Mutations in a nanobody modelled against a Fic/DOC family protein

The surface covered by the nanobody was a largely helical face of a Fic/DOC family protein from Eubacteriales, where hydrophobic side chains lay between basic and acidic ones. All structures and binding outcomes described here were computed, and none was measured.

Target sequence, possibly a single domain: MQPLTTEPDFTYYKNLHRMLFEELYDWAGQVRTINMSKLRTAFCPAMEIETTANKVFARLKANRYLSALPRVELISELADLYDSINYLHPFREGNGRVQRLYFRQLARWIGRSINFAEVDGDRMMIATIHASAGVMDDLRQVFDKILE

Starting nanobody: EVQLQASGGGLVQAGGSLRLSCAASGRTFSISTMAWFRQAPGKEREFVTAISLSHGIDSYTDSVKGRFTISRDNAKNTVYLEMNSLKPEDTAVYYCATAEGTLLFTPDIEGRYDYWGQGTQVTVSS

Backbone model:
């Protein structure tokens, strides 16, 4: 696990994937080069992943990684970030595990705690599908439950 | 369930100013972000600016920074676009759009906006 003193930027995100999957995939930590979709929803075009990720993480950094927000606002912004990273979908495989690990690390970085075990996978999946269609209530409720 | 009415467009000389309004009606309590996009003749629609209604954070495309200002009147569920120092290249149909998400991280991605107004024409003559 990367140290808590390492800034949780996109390089950090890719290194989490490498750490988790380097013994399984020789492309661990490398963004995908093929376009992908789930159901009828297209993910970020492969050619745009680095540019889009750089914008997302620069905006996150500009907002101090959400460290100064009260709980209600933090829930809303964590849900928005989660949905934005779901759209990004940077890797060929392992996106969900890296994403959950990243959010636990981000929470620790800002002095909070996230426990994904408080919701089942079906509830998370439904919440993310609704968020991709613009309905944020379910994903906000998930974060309300898992954020300490 | 949200209806958006954009207004305030018109013809103005280069260097002039205009103020656009976008009034939201219907299920407005769910709106977290309102934005302006524009489409010039023969071009794709592009992001101009957005404002988060929950904490007042705004963003601007580079070509309008320092000239355009987005603001809000939460009591009227209305956002405004104040456009100063207008240039002929600002000529476009201006559209307002809304989202339930705060869109702090992806305000410039068109597909993340759920409801769109019909637009208002802005024409800047030299």
């Amino acid at each position: 696990m990367q140290p808590l003193t390492t800034e949780p930027d996109f390089t950090y995100y890719k290194n989490l994937h490498r750490m988790l999957f380097e013994e399984l995939y020789d492309w661990a930590g490398q963004v995908r080069t093929i376009n992908m979709s789930k159901l009828r929803t297209a993910f970020c075009p492969a050619m745009e992943i680095e540019t889009t990720a750089n914008k997302v993480f620069a905006r996150l950094k500009a907002n101090r990684y959400l460290s100064a927000l009260p709980r209600v606002e933090l829930i809303s912004e964590l849900a928005d970030l989660y949905d934005s990273i779901n759209y990004l979908h940077p890797f060929r495989e392992g996106n969900g595990r890296v994403q959950r690990l990243y959010f636990r690390q981000l929470a620790r970085w800002i002095g909070r705690s996230i426990n994904f075990a408080e919701v089942d996978g079906d509830r998370m999946m439904i919440a993310t599908i609704h968020a991709s269609a613009g309905v944020m209530d379910d994903l906000r409720q998930v974060f309300d439950k898992i954020l300490e | 369930e949200v209806q958006l009415q954009a207004s305030g467009g018109g013809l103005v000389q280069a260097g002039g100013s205009l103020r656009l309004s976008c009034a939201a009606s219907g299920r407005t309590f769910s709106i977290s972000t309102m934005a302006w996009f524009r489409q010039a003749p023969g071009k794709e629609r592009e992001f101009v600016t957005a404002i988060s209604l929950s904490h007042g954070i705004d963003s601007y495309t580079d070509s309008v920074k320092g000239r355009f200002t987005i603001s809000r009147d939460n009591a009227k569920n209305t956002v405004y676009l104040e456009m100063n120092s207008l240039k002929p290249e600002d000529t476009a149909v201006y559209y307002c759009a809304t989202a339930e998400g705060t869109l702090l991280f992806t305000p410039d991605i068109e597909g993340r906006y759920d409801y769109w107004g019909q637009g208002t024409q802005v024409t800047v003559s030299s």

Numbering is sequential along each chain, not by an antibody scheme. Initially, CDR3 supplied most contacts, joined by Ser32 of CDR1 and His55 of CDR2. Each variant was compared with its parent, the best design at that point.

1. The predicted effect of p.Leu103Trp on binding was strongly unfavorable. In the parent, this CDR3 residue hydrogen-bonded through its backbone to target Asp80; the variant could not be placed reliably. The bulky indole may have disturbed the loop shape supporting that bond.

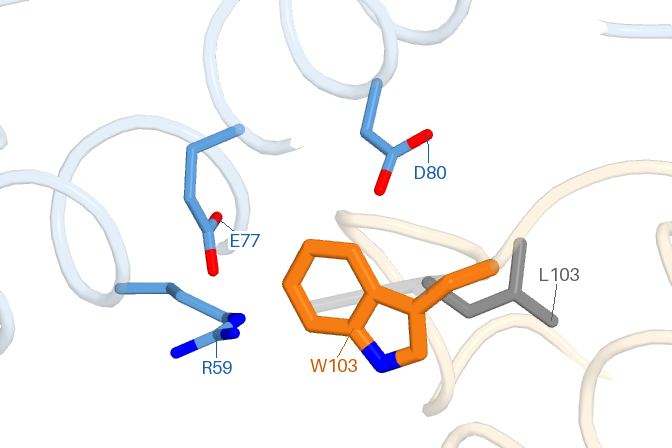
Mutation p.Leu103Trp, with the old side chain gray, the new one orange and target Arg59, Glu77 and Asp80 blue. These views use one predicted model apiece and draw its polar contacts as dashes; the description keeps to bonds found in a majority of the models.

2. When p.Ser54Tyr/p.Phe105Gly was made, predicted binding fell sharply. Ser54 in CDR2 had no steady contact, whereas Phe105 in CDR3 packed against target Val56, Arg59, Leu60, Asp80 and Leu81. No dependable complex emerged. Loss of the ring was the likelier cause, although it was not tested alone.

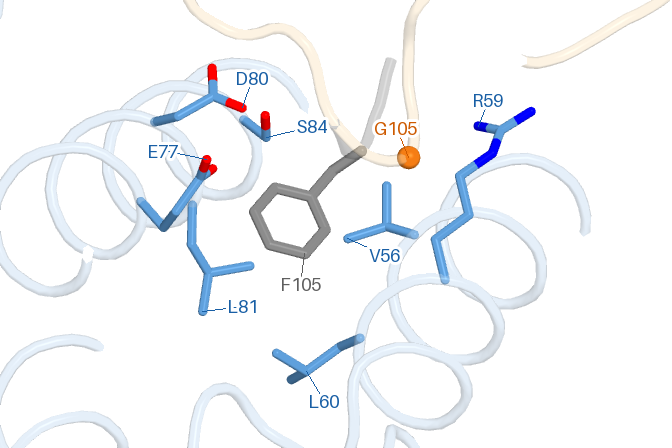
Mutation p.Phe105Gly, overlaid on the parent pose, near target Val56, Leu60 and Leu81.

3. With p.Thr102Asn/p.Ile109Thr applied, modelled binding was greatly reduced. In CDR3, Thr102 had hydrogen-bonded to target Glu77 and Asp80, and Ile109 had rested against target Tyr87. The variant's placement was uncertain, perhaps reflecting altered hydrogen-bond geometry, a smaller hydrophobic surface or both.

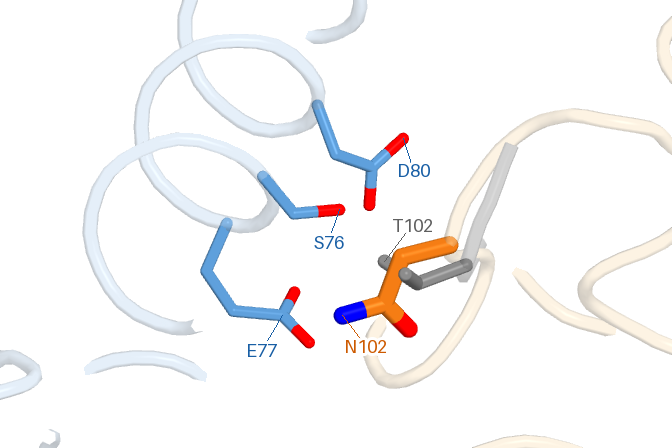
Mutation p.Thr102Asn, overlaid on the parent pose, near target Glu77 and Asp80.

4. For p.Ile57Val/p.Arg112Met, the computed effect on binding was highly unfavorable. Ile57 in CDR2 had only grazed target Asn63, but Arg112 in CDR3 had formed a salt bridge with target Asp83. Neutral methionine cannot replace that pairing, which may explain why no convincing complex was obtained.

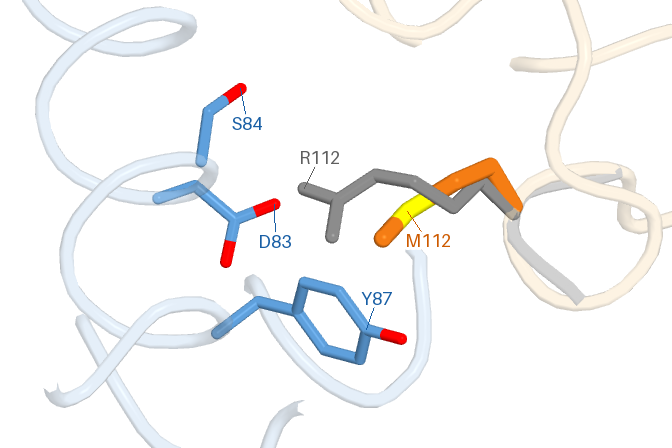
Mutation p.Arg112Met, overlaid on the parent pose, near target Asp83 and Tyr87.

5. Introducing p.Pro107Ser lowered predicted binding steeply. Pro107 had lain against target Arg59, and the serine variant had no well-defined binding mode. Because proline restricts the backbone, the mutation may have loosened CDR3 as well as removing a packing surface.

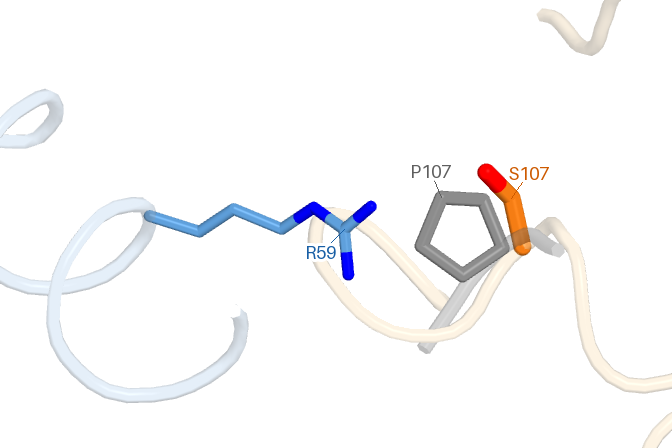
Mutation p.Pro107Ser, overlaid on the parent pose, beside target Arg59.

6. With p.Ile109Pro/p.Arg112Gln, binding was expected to be much weaker. The side chains that had met target Tyr87 and Asp83 were both replaced, and no reliable arrangement was found. Lost packing, lost charge and backbone strain from proline were all plausible contributors.

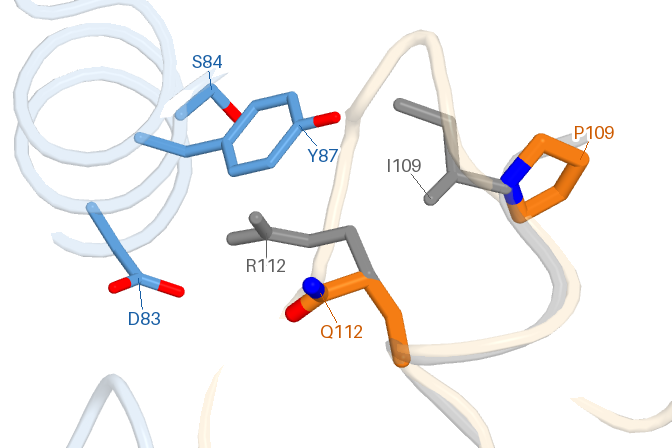
Mutations p.Ile109Pro/p.Arg112Gln, overlaid on the parent pose, near target Asp83 and Tyr87.

7. The modelled effect of p.Glu100Thr/p.Phe105Ile on binding was severely unfavorable. Glu100 in CDR3 had hydrogen-bonded to the backbone of target Met136 and, through its own backbone, to target Arg140. New contacts could not be assigned with confidence. Threonine may have been too short, or branched isoleucine a poor substitute for a flat ring.

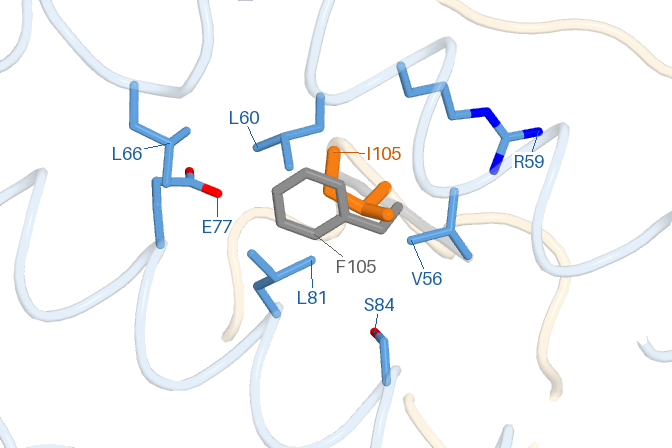
Mutation p.Phe105Ile among target Val56, Leu60, Leu66 and Leu81.

8. When p.Gly101Lys was made, predicted binding rose sharply. The CDR3 glycine had merely brushed target Met136 and Arg140. Lysine packed against target Asp83 and Met136, formed a salt bridge with Asp83 and hydrogen-bonded to the backbone of target Ala131. Its long chain and positive tip apparently suited unused space beside an acidic residue. This variant became the parent.

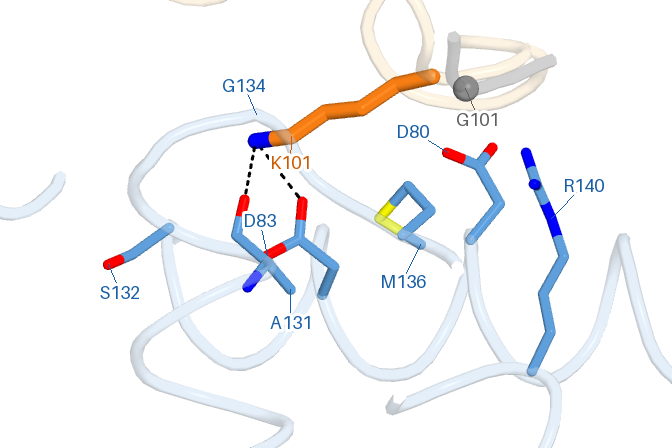
Mutation p.Gly101Lys with target Asp83, Ala131 and Met136.

9. With p.Thr102Asn/p.Leu104Asp applied, computed binding was greatly reduced. Asn102 lacked threonine's hydrogen bonds to target Glu77 and Asp80. Leu104 had packed against target Asn63 and Glu77; aspartate gained a backbone bond to target Arg59 but brought a probably repulsive negative charge near Glu77 and Asp80. Binder His55 also lost its bond to Glu77.

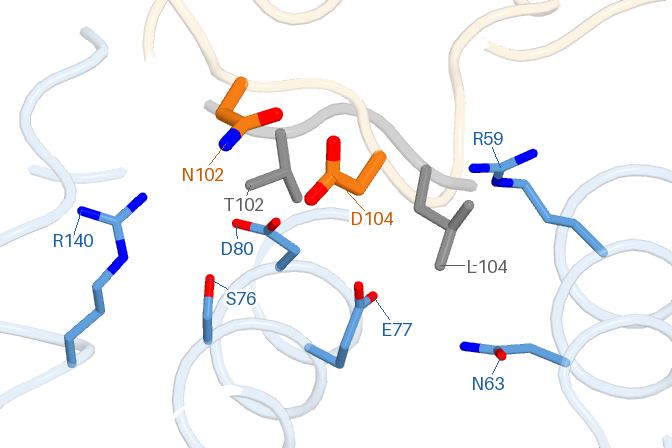
Mutations p.Thr102Asn/p.Leu104Asp with target Arg59, Glu77 and Asp80.

10. For p.Phe105Leu, the predicted effect on binding was strongly unfavorable. Leucine kept much of the packing and reached target Ser84, but no longer met target Leu66 or Asp80. Binder Leu104 also lost its backbone bond to Asp80. Hydrophobicity without the ring's size and shape appeared insufficient.

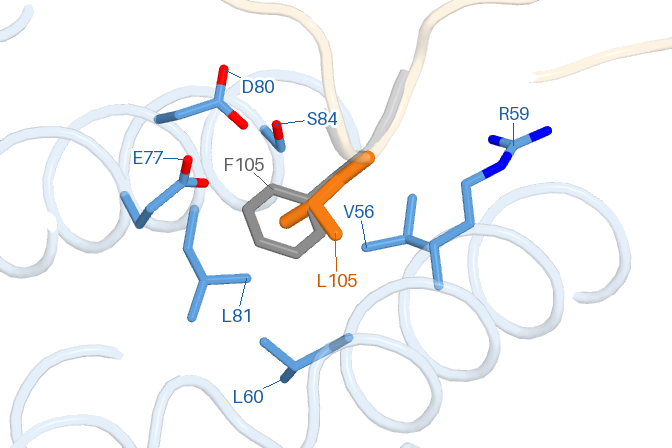
Mutation p.Phe105Leu among target Val56, Leu60, Leu81 and Ser84.

11. Introducing p.Phe105Tyr lowered modelled binding. Tyrosine added hydrogen bonds to target Asn63 and Glu77 but gave up packing with target Leu66 and Asp80, while binder Glu100 and Thr102 lost bonds to target Met136 and Glu77, respectively. Accommodating the hydroxyl seemingly cost more than it returned.

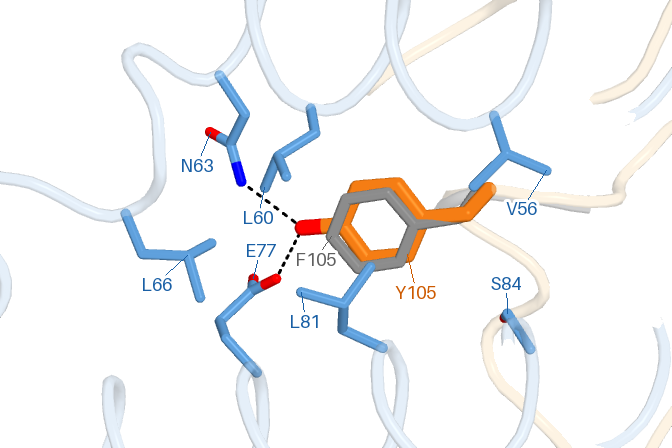
Mutation p.Phe105Tyr with target Asn63, Leu66 and Glu77.

12. With p.Pro107Val/p.Asp114Glu, binding was predicted to be reduced. Valine scarcely reached target Arg59, where proline had packed, and Glu114 in CDR3 lost aspartate's marginal contact with target Gly134. Binder Lys101 and Leu104 gained contacts while His55 and Glu100 lost hydrogen bonds, suggesting a less suitable seating of the loops.

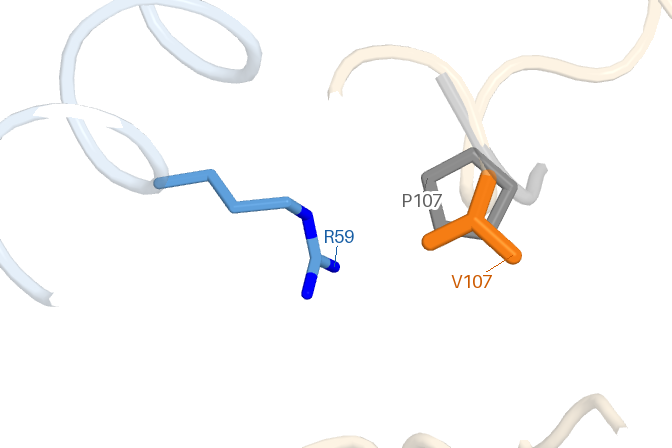
Mutation p.Pro107Val beside target Arg59.

13. The computed effect of p.Leu104Trp on binding was highly unfavorable. Leucine had fitted against target Asn63 and Glu77, with its backbone bonded to target Asp80. The variant yielded no trustworthy complex, possibly because the site had too little room for an indole.

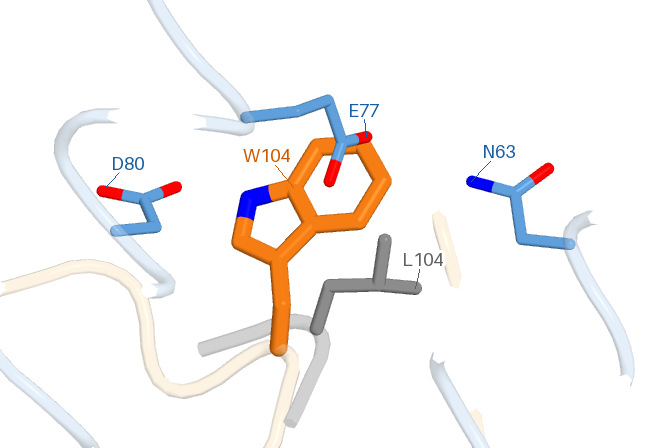
Mutation p.Leu104Trp with target Asn63, Glu77 and Asp80.

14. When p.Phe105Asp/p.Thr106Ser was made, predicted binding dropped steeply. Binder Thr106 had made only glancing contacts, unlike its well-packed neighbor, and the variant's orientation was unresolved. A carboxylate facing target Val56, Leu60, Leu66 and Leu81 was the more probable liability.

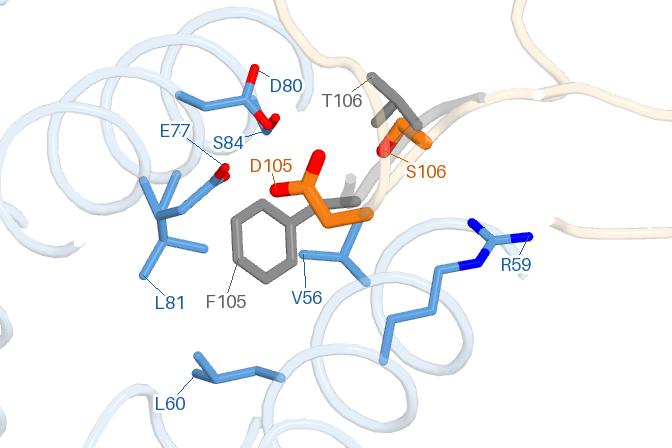
Mutations p.Phe105Asp/p.Thr106Ser, overlaid on the parent pose, near target Val56, Leu60 and Leu81.

15. With p.Glu100Arg/p.Thr102Ser applied, modelled binding was enhanced. Glu100 had contacted target Val135, Met136 and Arg140 but sat near the like charge of target Asp137. Arginine instead hydrogen-bonded to the backbone of target Ala133 and lay against target Gly134. Ser102 kept the bonds to target Glu77 and Asp80. Relief of repulsion may have helped, although neither mutation was isolated. Both were carried forward.

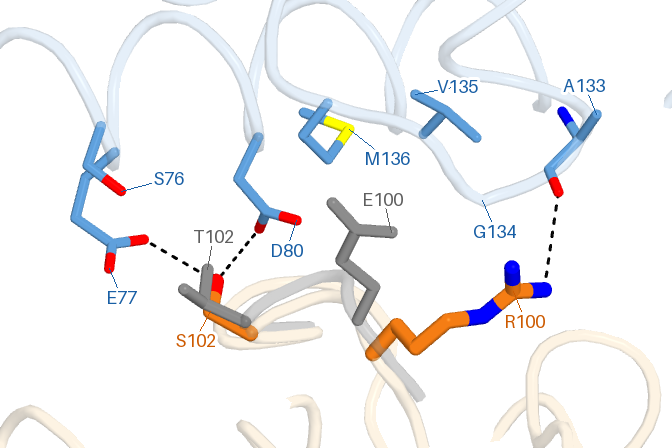
Mutations p.Glu100Arg/p.Thr102Ser with target Glu77, Asp80, Ala133 and Gly134.

16. For p.Ser52Asn/p.Ser54Arg, the predicted effect on binding was favorable. In CDR2, position 52 acquired a faint contact with target Glu77 and position 54 lost one. Binder Ser102 exchanged its hydrogen bond to target Asp80 for packing. These contacts did not explain the gain. The variant became the parent.

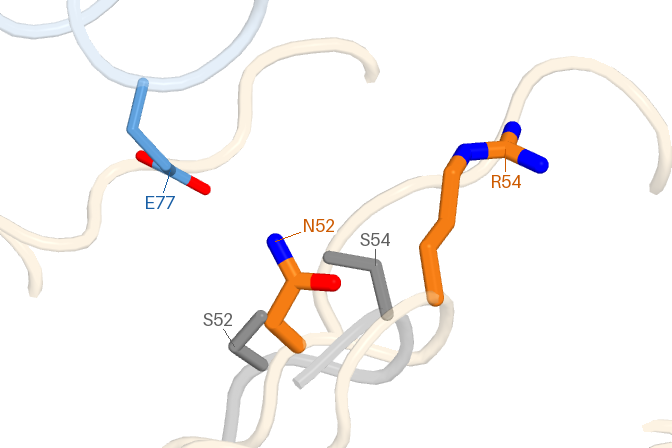
Mutations p.Ser52Asn/p.Ser54Arg with target Glu77.

17. Introducing p.Ser102Thr/p.Leu103Phe lowered computed binding sharply. The parent residues had engaged target Glu77 and Asp80, whereas the variant could not be positioned confidently. Threonine had served in earlier parents, so aromatic bulk at 103 was the stronger suspect, consistent with variant 1.

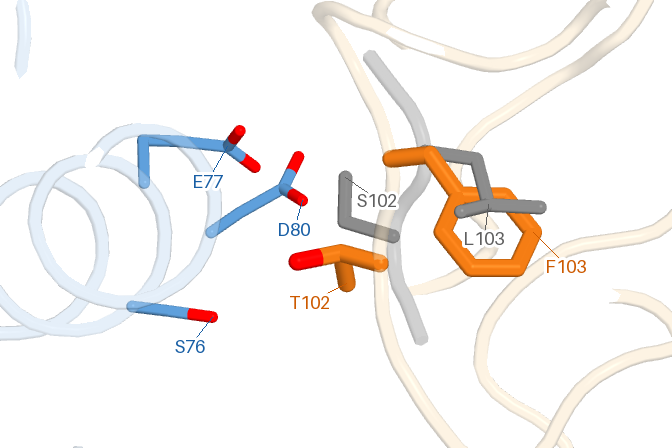
Mutations p.Ser102Thr/p.Leu103Phe with target Ser76, Glu77 and Asp80.

18. With p.Arg100Ala/p.Arg112His, binding was expected to be reduced. Alanine lost the bond to target Ala133 and only skimmed target Gly134, while histidine did not maintain the salt bridge to target Asp83. Arginine's reach and charge presumably mattered at one or both sites.

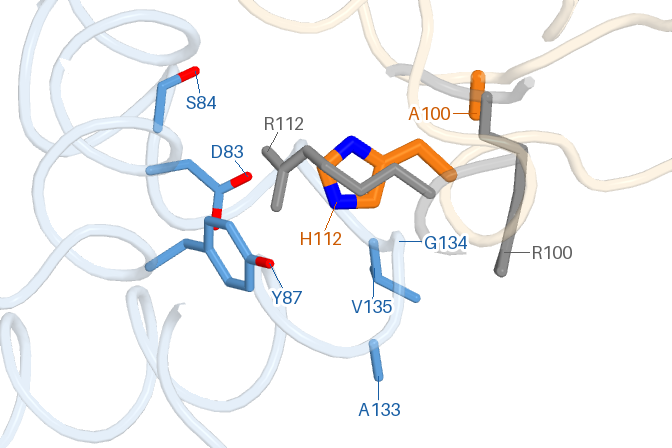
Mutations p.Arg100Ala/p.Arg112His with target Asp83, Ala133 and Gly134.

The best design was variant 16, which carried p.Ser52Asn/p.Ser54Arg/p.Glu100Arg/p.Gly101Lys/p.Thr102Ser and was predicted to bind far better than the starting nanobody.

Final sequence: EVQLQASGGGLVQAGGSLRLSCAASGRTFSISTMAWFRQAPGKEREFVTAINLRHGIDSYTDSVKGRFTISRDNAKNTVYLEMNSLKPEDTAVYYCATARKSLLFTPDIEGRYDYWGQGTQVTVSS

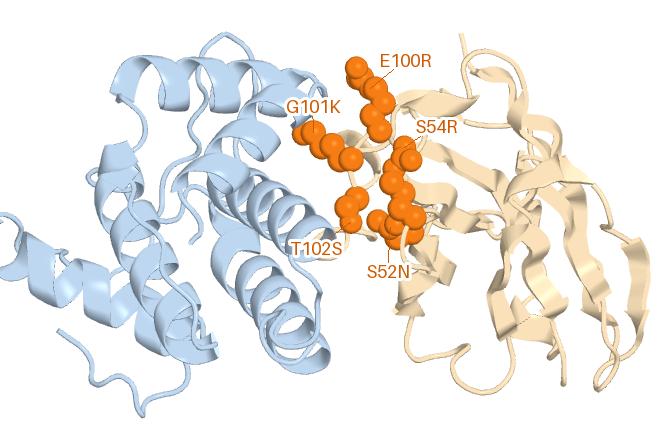
The final complex, with the target pale blue, the binder pale orange and side chains differing from the start as orange spheres.

Overall, the predictions favored a CDR3 that set phenylalanine at 105 against target Val56, Leu60, Leu66 and Leu81 and offered long, positive side chains nearby. Binder Lys101, the only gain traced to a single mutation, joined Arg112 in pairing with target Asp83, while binder Arg100 reached the backbone of target Ala133. The charge preference appeared local, since binder Asp108, never varied, paired with target Lys55 and Arg59.

The preferred binder also had a small hydroxyl residue at 102 and His55 facing target Glu77, leucines at 103 and 104 with backbones bonded to target Asp80, Pro107 against target Arg59 and Ile109 against target Tyr87. Its Asn52 and Arg54 were favored together for no evident structural reason. The predictions argued against aromatic bulk at 103 or 104 and against replacing Phe105 or Pro107. On the less direct evidence of paired mutations, they also disfavored asparagine at 102, negative charge at 104 and the loss of Ile109 or Arg112.